How does a small protein grip a surface that is part greasy and part charged? The target here, a lysozyme inhibitor LprI-like N-terminal domain-containing protein from Rhodobacterales, offers a helical patch of methionines and aromatic rings, bordered by acidic side chains and glycine-rich loops. Our binder is a 93-residue miniprotein.

Target sequence: MIRYAFLALTLAGPAAAQDLAFSPEATETCLARDGADCIGRSADACMEETSGGSSTPVMGACFEKELSWWDDRLNTVYGKAMEAAKTADAAEGERPLTEQKALREMQRAWIAFRDAKCDWETVQWGGGTGAGPARLACLMQETGAQTRVLERRLEAR

Starting binder: PPDFPPVFPSGDVDPATLRELVDAMAEWLREQADSPEGREAVRLLRRFVDSPRAQDPKKLSRVHRLMFKLAQSVISTGEIDPDVLAELREVAR

Backbone model:
Amino acid sequence: MIRYAFLALTLAGPAAAQDLAFSPEATETCLARDGADCIGRSADACMEETSGGSSTPVMGACFEKELSWWDDRLNTVYGKAMEAAKTADAAEGERPLTEQKALREMQRAWIAFRDAKCDWETVQWGGGTGAGPARLACLMQETGAQTRVLERRLEAR
Amino acid sequence: PPDFPPVFPSGDVDPATLRELVDAMAEWLREQADSPEGREAVRLLRRFVDSPRAQDPKKLSRVHRLMFKLAQSVISTGEIDPDVLAELREVAR
């Protein structure tokens, strides 16, 4: 009873997540120019435009929004890369290491690496309230970077 | 193991609280990565908190977020992100 009431009060805490001013436009505009350092631009704009934007709950929520945007984009480009790999493998005939298998295994290893790297960076923040936003920022950066690797590779085919 | 960055306040800060955070960050940066970039970042932060600009809540919030990014960049790469330093130069002008 007390634990559920405490959790409910925590979940009903700041309305910052409900009132986030998040838009992917800053990131989309940067990518459309083939710009460098596009990852994090929408989270930055979100924090600038949202009330309480320097508080750890708002920073974390803004990072999580851009992370989700990159995750959706990563899933889309991974699907396209897998279809290209299927076509290439069909042209090559049977072999022990196919492009499909190598792509799938790379992505699985990358997920494990990302999670371990961001855990390692997060513990550097100790017990401070900045650790939560820092983890989400790390995940956002890593997920965005992997998305760009796959997108550039697909473009080069 | 290196010391962790200063504990970040969980809410909006006032200029006096930001000044205390700047002093703690200056010591932390000197211990972790004493560099020309780190010393410049500290000078810019001190210039900001001593200026009338620190009374503007939007600029105060922006500088507080830039301090988070400084800590993140040092933890992540061992270096200060040049874009963060450029933003500090702009806001502290």

Every structure and outcome here is computed, with nothing measured in the lab. Each step mutates the reference, meaning the best design so far.

At the start, the binder's third helix lies across the site. Its F68 sits among the target's nonpolar residues, while its K69 and S76 reach the target's D44 and E121. The binder's N-terminal loop runs alongside.

Q: What does reversing a charge with K69E do?

A: K69E is predicted to be strongly deleterious. The binder's lysine forms a salt bridge with the target's D44, and the mutant cannot be placed on the target with confidence. A glutamate here would face another carboxylate, probably turning attraction into repulsion.

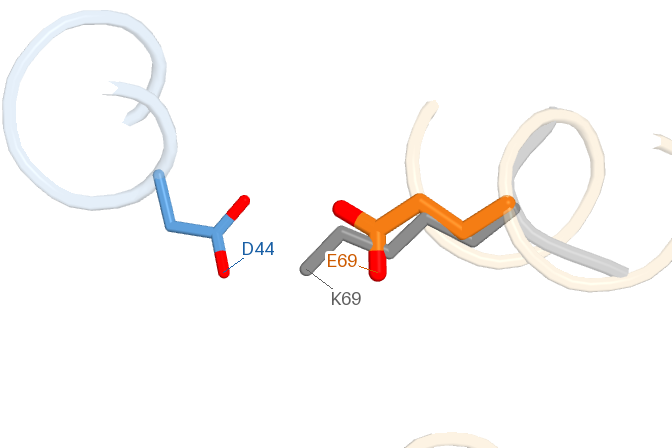
K69E overlaid on the earlier pose near the target's D44, with the old side chain gray, the new one orange and target residues blue. Throughout, dashed lines are the polar contacts of just the one model drawn; only those that persist from model to model count as bonds in the text.

Q: How does P6L, in the binder's N-terminal loop, fare?

A: P6L is predicted to be neutral. The proline has no consistent partner, and leucine only grazes the target's T129. The binder's F8 gains contact with the target's M59, but the reference stays.

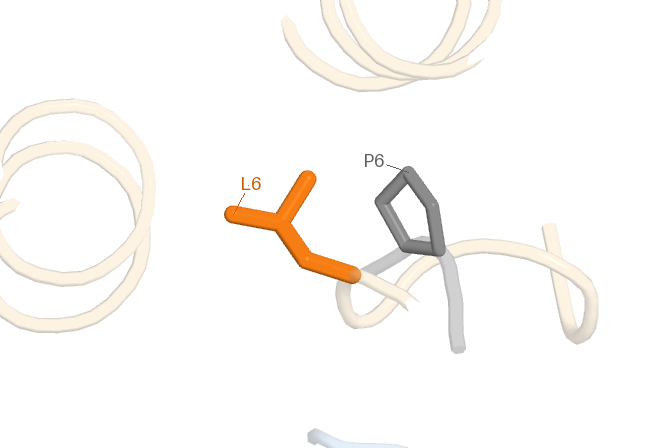
P6L, with the old binder overlaid on the new pose and no target residue near enough to draw.

Q: What happens with F68P, in the third helix?

A: The mutant is expected to be a far weaker binder. The phenylalanine nestles among the target's M59, F63, W125, P133 and A134, and with proline no reliable pose emerges. Proline removes the aromatic ring and also tends to disrupt helices, so either effect could be responsible.

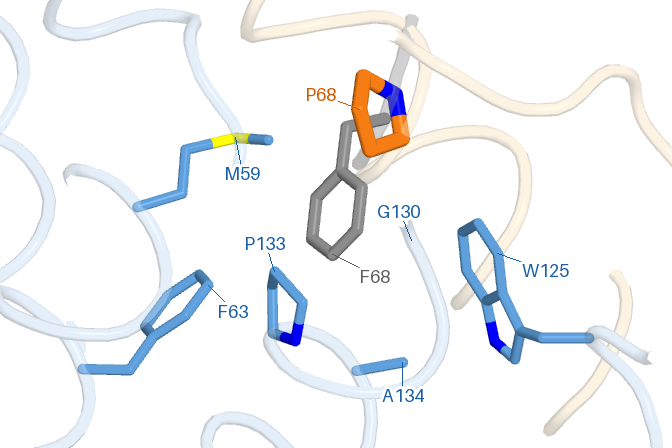
F68P overlaid on the earlier pose, among the target's M59, F63, W125, G130, P133 and A134.

Q: And F68T, at the same position?

A: F68T is also far inferior by the score, again without a dependable pose. Threonine keeps the backbone NH that proline lacks, but it is small and partly polar. Together, the two mutations suggest that this pocket needs a large hydrophobic side chain to fill it.

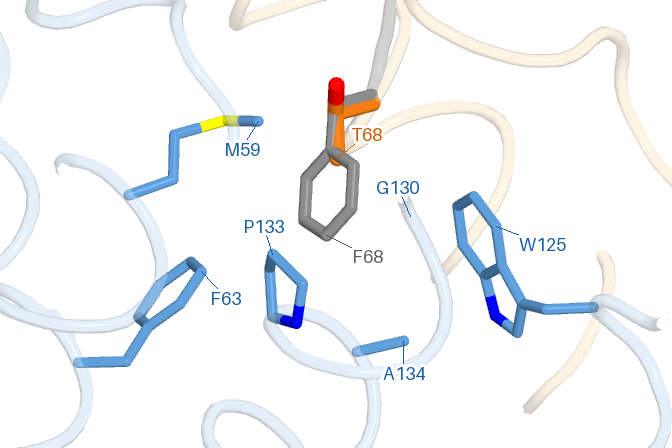
F68T overlaid on the earlier pose, with the target's M59, F63, W125, G130, P133 and A134.

Q: What comes of shortening a side chain with I75A?

A: I75A is predicted to be deleterious. Isoleucine rests against the target's Q124 and W125, whereas alanine reaches only Q124. The binder's F4 and H64 gain contacts with the target's G126 and S54 backbone, respectively, but these apparently cannot make up for uncovering part of the tryptophan.

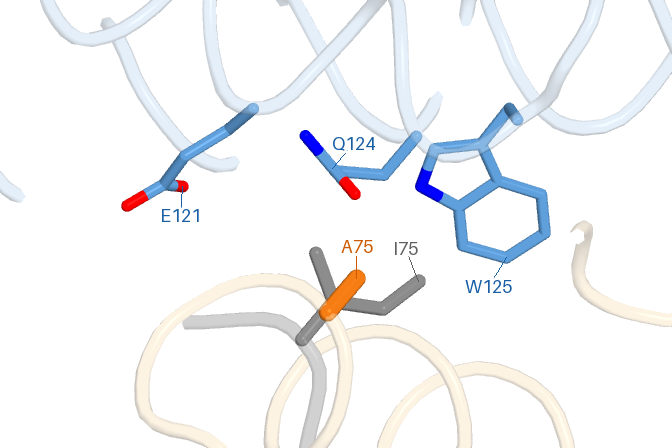
I75A beside the target's E121, Q124 and W125.

Q: How does an aromatic ring do at position 69, in K69F?

A: K69F is predicted to be severely damaging, and its placement is uncertain. The target's M47 and F63 are nearby, but phenylalanine cannot form the salt bridge to D44. Since an acid and a hydrophobe both fare badly, the positive charge is probably what matters.

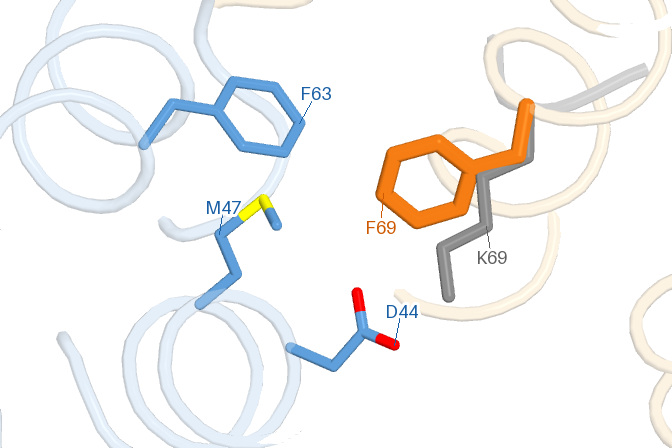
K69F overlaid on the earlier pose near the target's D44, M47 and F63.

Q: What about introducing a charge with I75E?

A: I75E is expected to be a much weaker binder. Isoleucine's contacts with the target's Q124 and W125 give way to no trustworthy pose at all. Glutamate would bring a carboxylate to a nonpolar contact close to the target's E121, which may explain why it does worse than alanine.

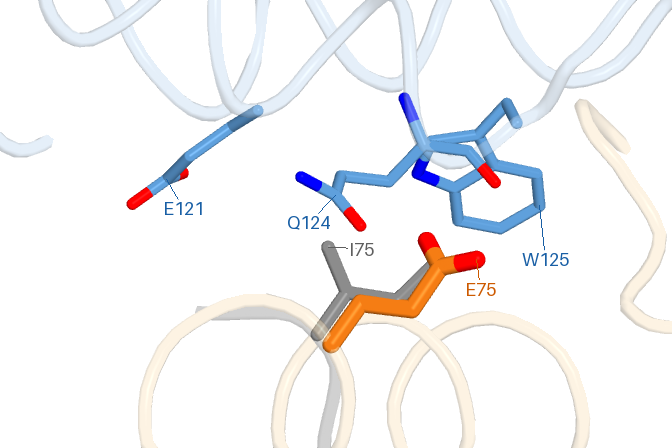
I75E overlaid on the earlier pose beside the target's E121, Q124 and W125.

Q: What does the same acid do in the loop, as P6E?

A: P6E is predicted to be beneficial and joins the reference. Where proline has no lasting contact, glutamate just brushes the target's T129. Leucine does the same without benefit, so the contacts do not explain the gain.

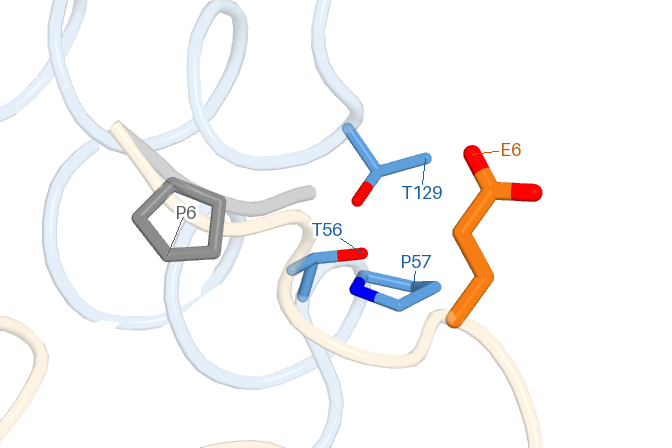
P6E near the target's T56, P57 and T129, with the old binder overlaid on the new pose.

Q: What is the effect of F4Q, nearer the N terminus?

A: F4Q is markedly inferior by the score. The binder's phenylalanine lies against the target's W125, and glutamine touches both W125 and G128. Reaching further is not enough, perhaps because a polar amide covers an indole ring less favorably than another aromatic does.

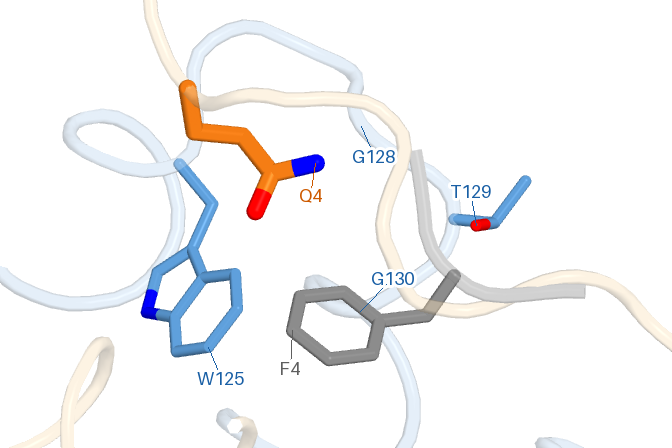
F4Q near the target's W125, G128, T129 and G130, with the old binder overlaid on the new pose.

Q: What does an added methyl group do in S76T?

A: S76T is predicted to be deleterious. The binder's serine hydrogen-bonds to the target's E121, while threonine makes only glancing contact. The hydroxyl is still there, but branching may keep it from pointing the right way.

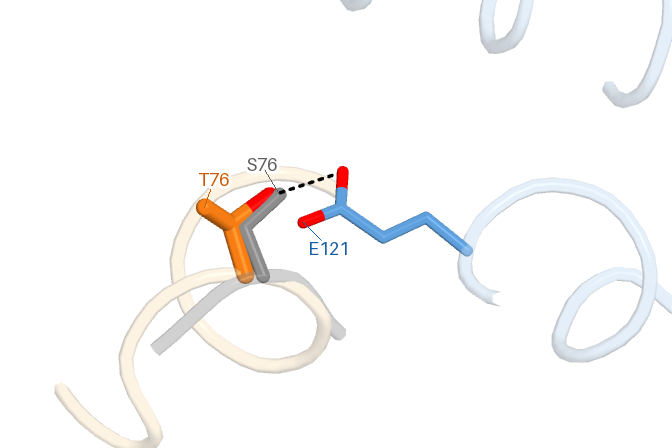
S76T next to the target's E121.

Q: How does removing a hydroxyl with S61A play out?

A: S61A is predicted to be highly advantageous and is carried forward alongside P6E. Serine and alanine both merely skim the target's S54, and the contacts that change are in the binder's loop. There, P5 replaces F4 against the target's W125, F8 meets the target's T56, and S10 forms a backbone-to-backbone hydrogen bond with T56. Alanine may steady the third helix, though why the loop shifts is unclear.

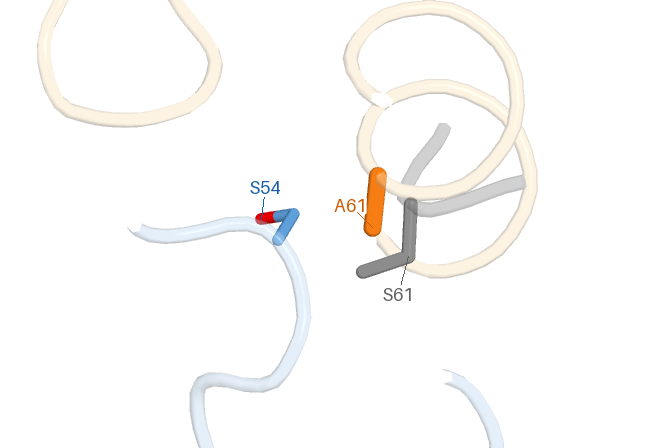
S61A next to the target's S54.

Q: What follows from S10H in that loop?

A: The mutant is expected to be a far weaker binder. Serine lies against the target's T129 and makes backbone hydrogen bonds with T56 and T129, while histidine holds no stable contact. The binder's P5 and F8 also leave the target's W125, with P1 and F4 moving in, and F4 takes over F8's hydrogen bond to T129. The bulkier ring probably does not fit, displacing the loop.

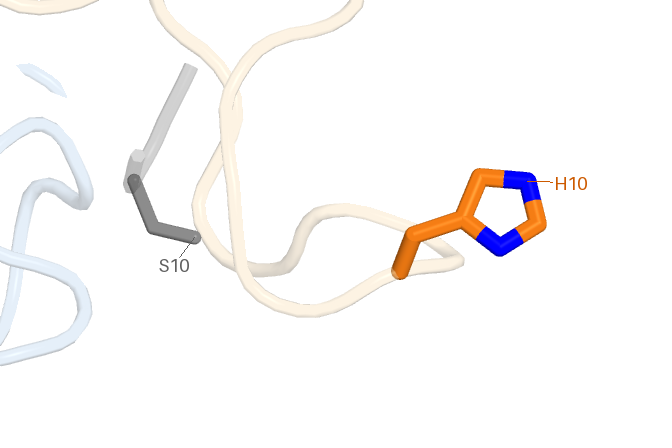
S10H, with the old binder overlaid on the new pose and no target residue within drawing range.

Q: Back on the third helix, what does A71V change?

A: A71V is predicted to be tolerated, with no clear gain, so the reference keeps alanine. Both side chains touch the target's W125, although the binder's S10 loses its hydrogen bond to T129 in the mutant. There seems to be room for valine but little reward.

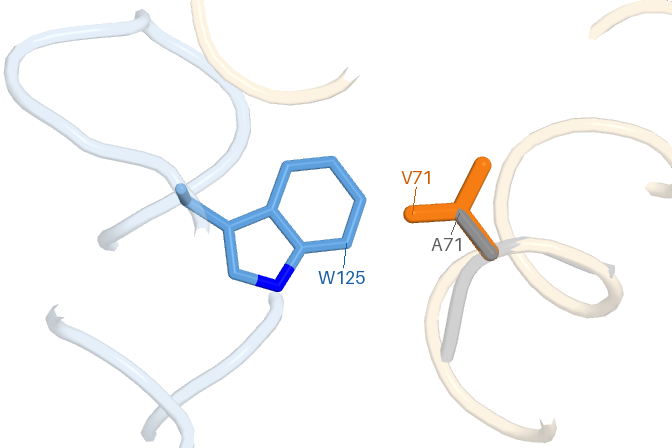
A71V against the target's W125.

Q: What happens when Q72L swaps an amide for a hydrocarbon?

A: Q72L is superior by the score and enters the reference. The binder's glutamine touches the target's A134 and hydrogen-bonds to its backbone and to W125. Leucine gives up those bonds for nonpolar contact with W125, A134 and A137, and the binder's F68 now reaches the target's G130 too. Burying a polar group costs it its bonds to water, so leucine is plausibly the better bargain on this greasy surface.

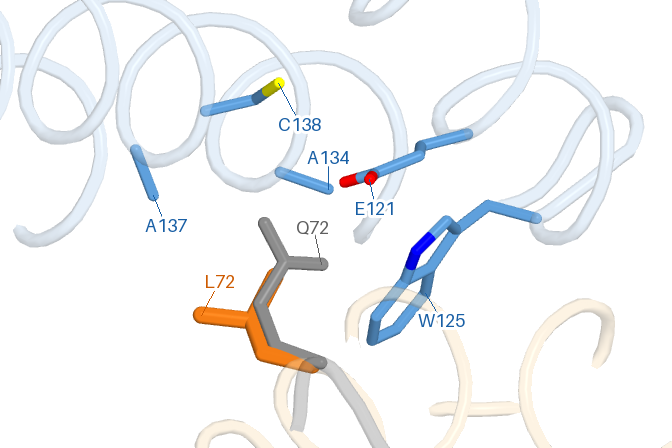
Q72L among the target's E121, W125, A134, A137 and C138.

Q: What does S10A do?

A: S10A is predicted to be neutral, and serine stays. Alanine preserves the contact with the target's T129 and the backbone hydrogen bonds with T56 and T129. Set beside histidine, this suggests that small size matters here and the hydroxyl is dispensable.

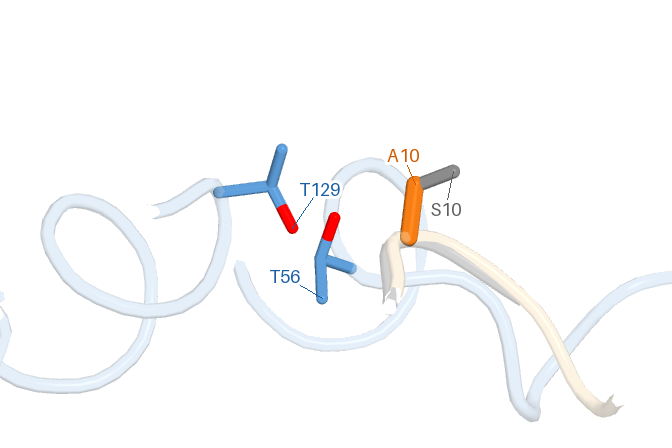
S10A beside the target's T56 and T129.

Q: And what about removing a side chain with A71G?

A: A71G is predicted to be highly damaging. Alanine's methyl sits against the target's W125, which glycine scarcely reaches. The binder's loop also rearranges: P5 leaves W125 and S10 loses contacts with T56 and T129, while D3 and F4 meet the target's G126 and W125, respectively. Since valine is tolerated, the position likely needs some nonpolar cover for the tryptophan, and glycine may also loosen the helix.

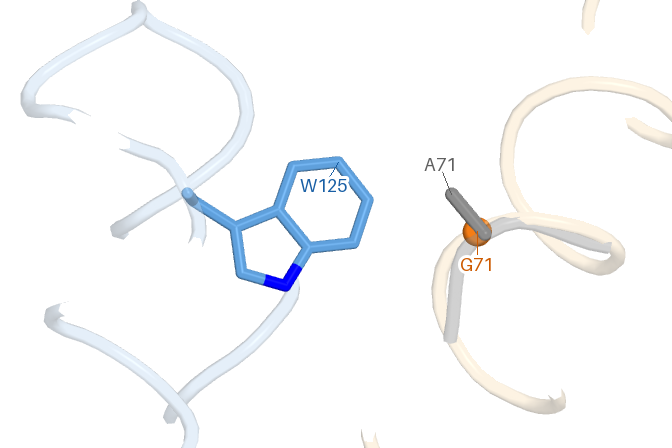
A71G next to the target's W125.

The best design overall is P6E/S61A/Q72L. It has a confidently modelled interface and is expected to be a much stronger binder than the starting design.

Final binder: PPDFPEVFPSGDVDPATLRELVDAMAEWLREQADSPEGREAVRLLRRFVDSPRAQDPKKLARVHRLMFKLALSVISTGEIDPDVLAELREVAR

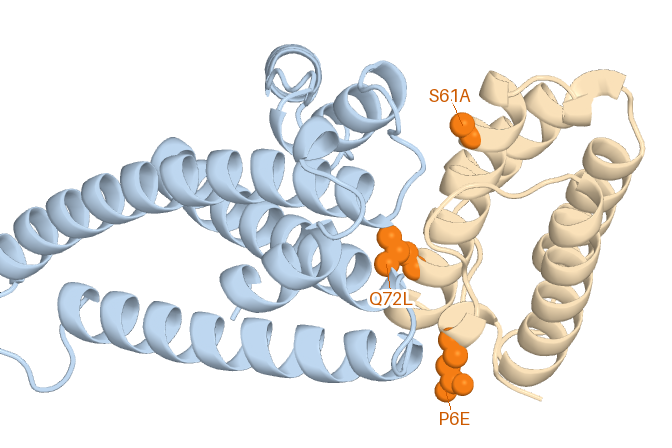
The final complex, with the target pale blue, the binder pale orange and the side chains that differ from the start as orange spheres.

So what does this target want? The predictions favor a hydrophobic face built around its W125. On the binder, that means a large ring at F68, a small nonpolar residue at 71, leucine at 72 and a sizeable hydrophobe at I75. At the edge, they favor a positive charge at K69 facing the target's D44. Serine is preferred to threonine at 76, although its bond to E121 is not among the final contacts. The binder's H64 and R65 also meet the target around S54, but remain untested.

In the binder's loop, the predictions favor P5 and F8 against W125, and a small residue at 10 whose backbone can pair with the target's T56. Glutamate at 6 and alanine at 61 are favored for less obvious reasons. The changes to avoid are losing the charge at 69, shrinking 68 or 75, and placing an acid at 75, glycine at 71, histidine at 10 or, at least in the loop's earlier arrangement, glutamine at 4.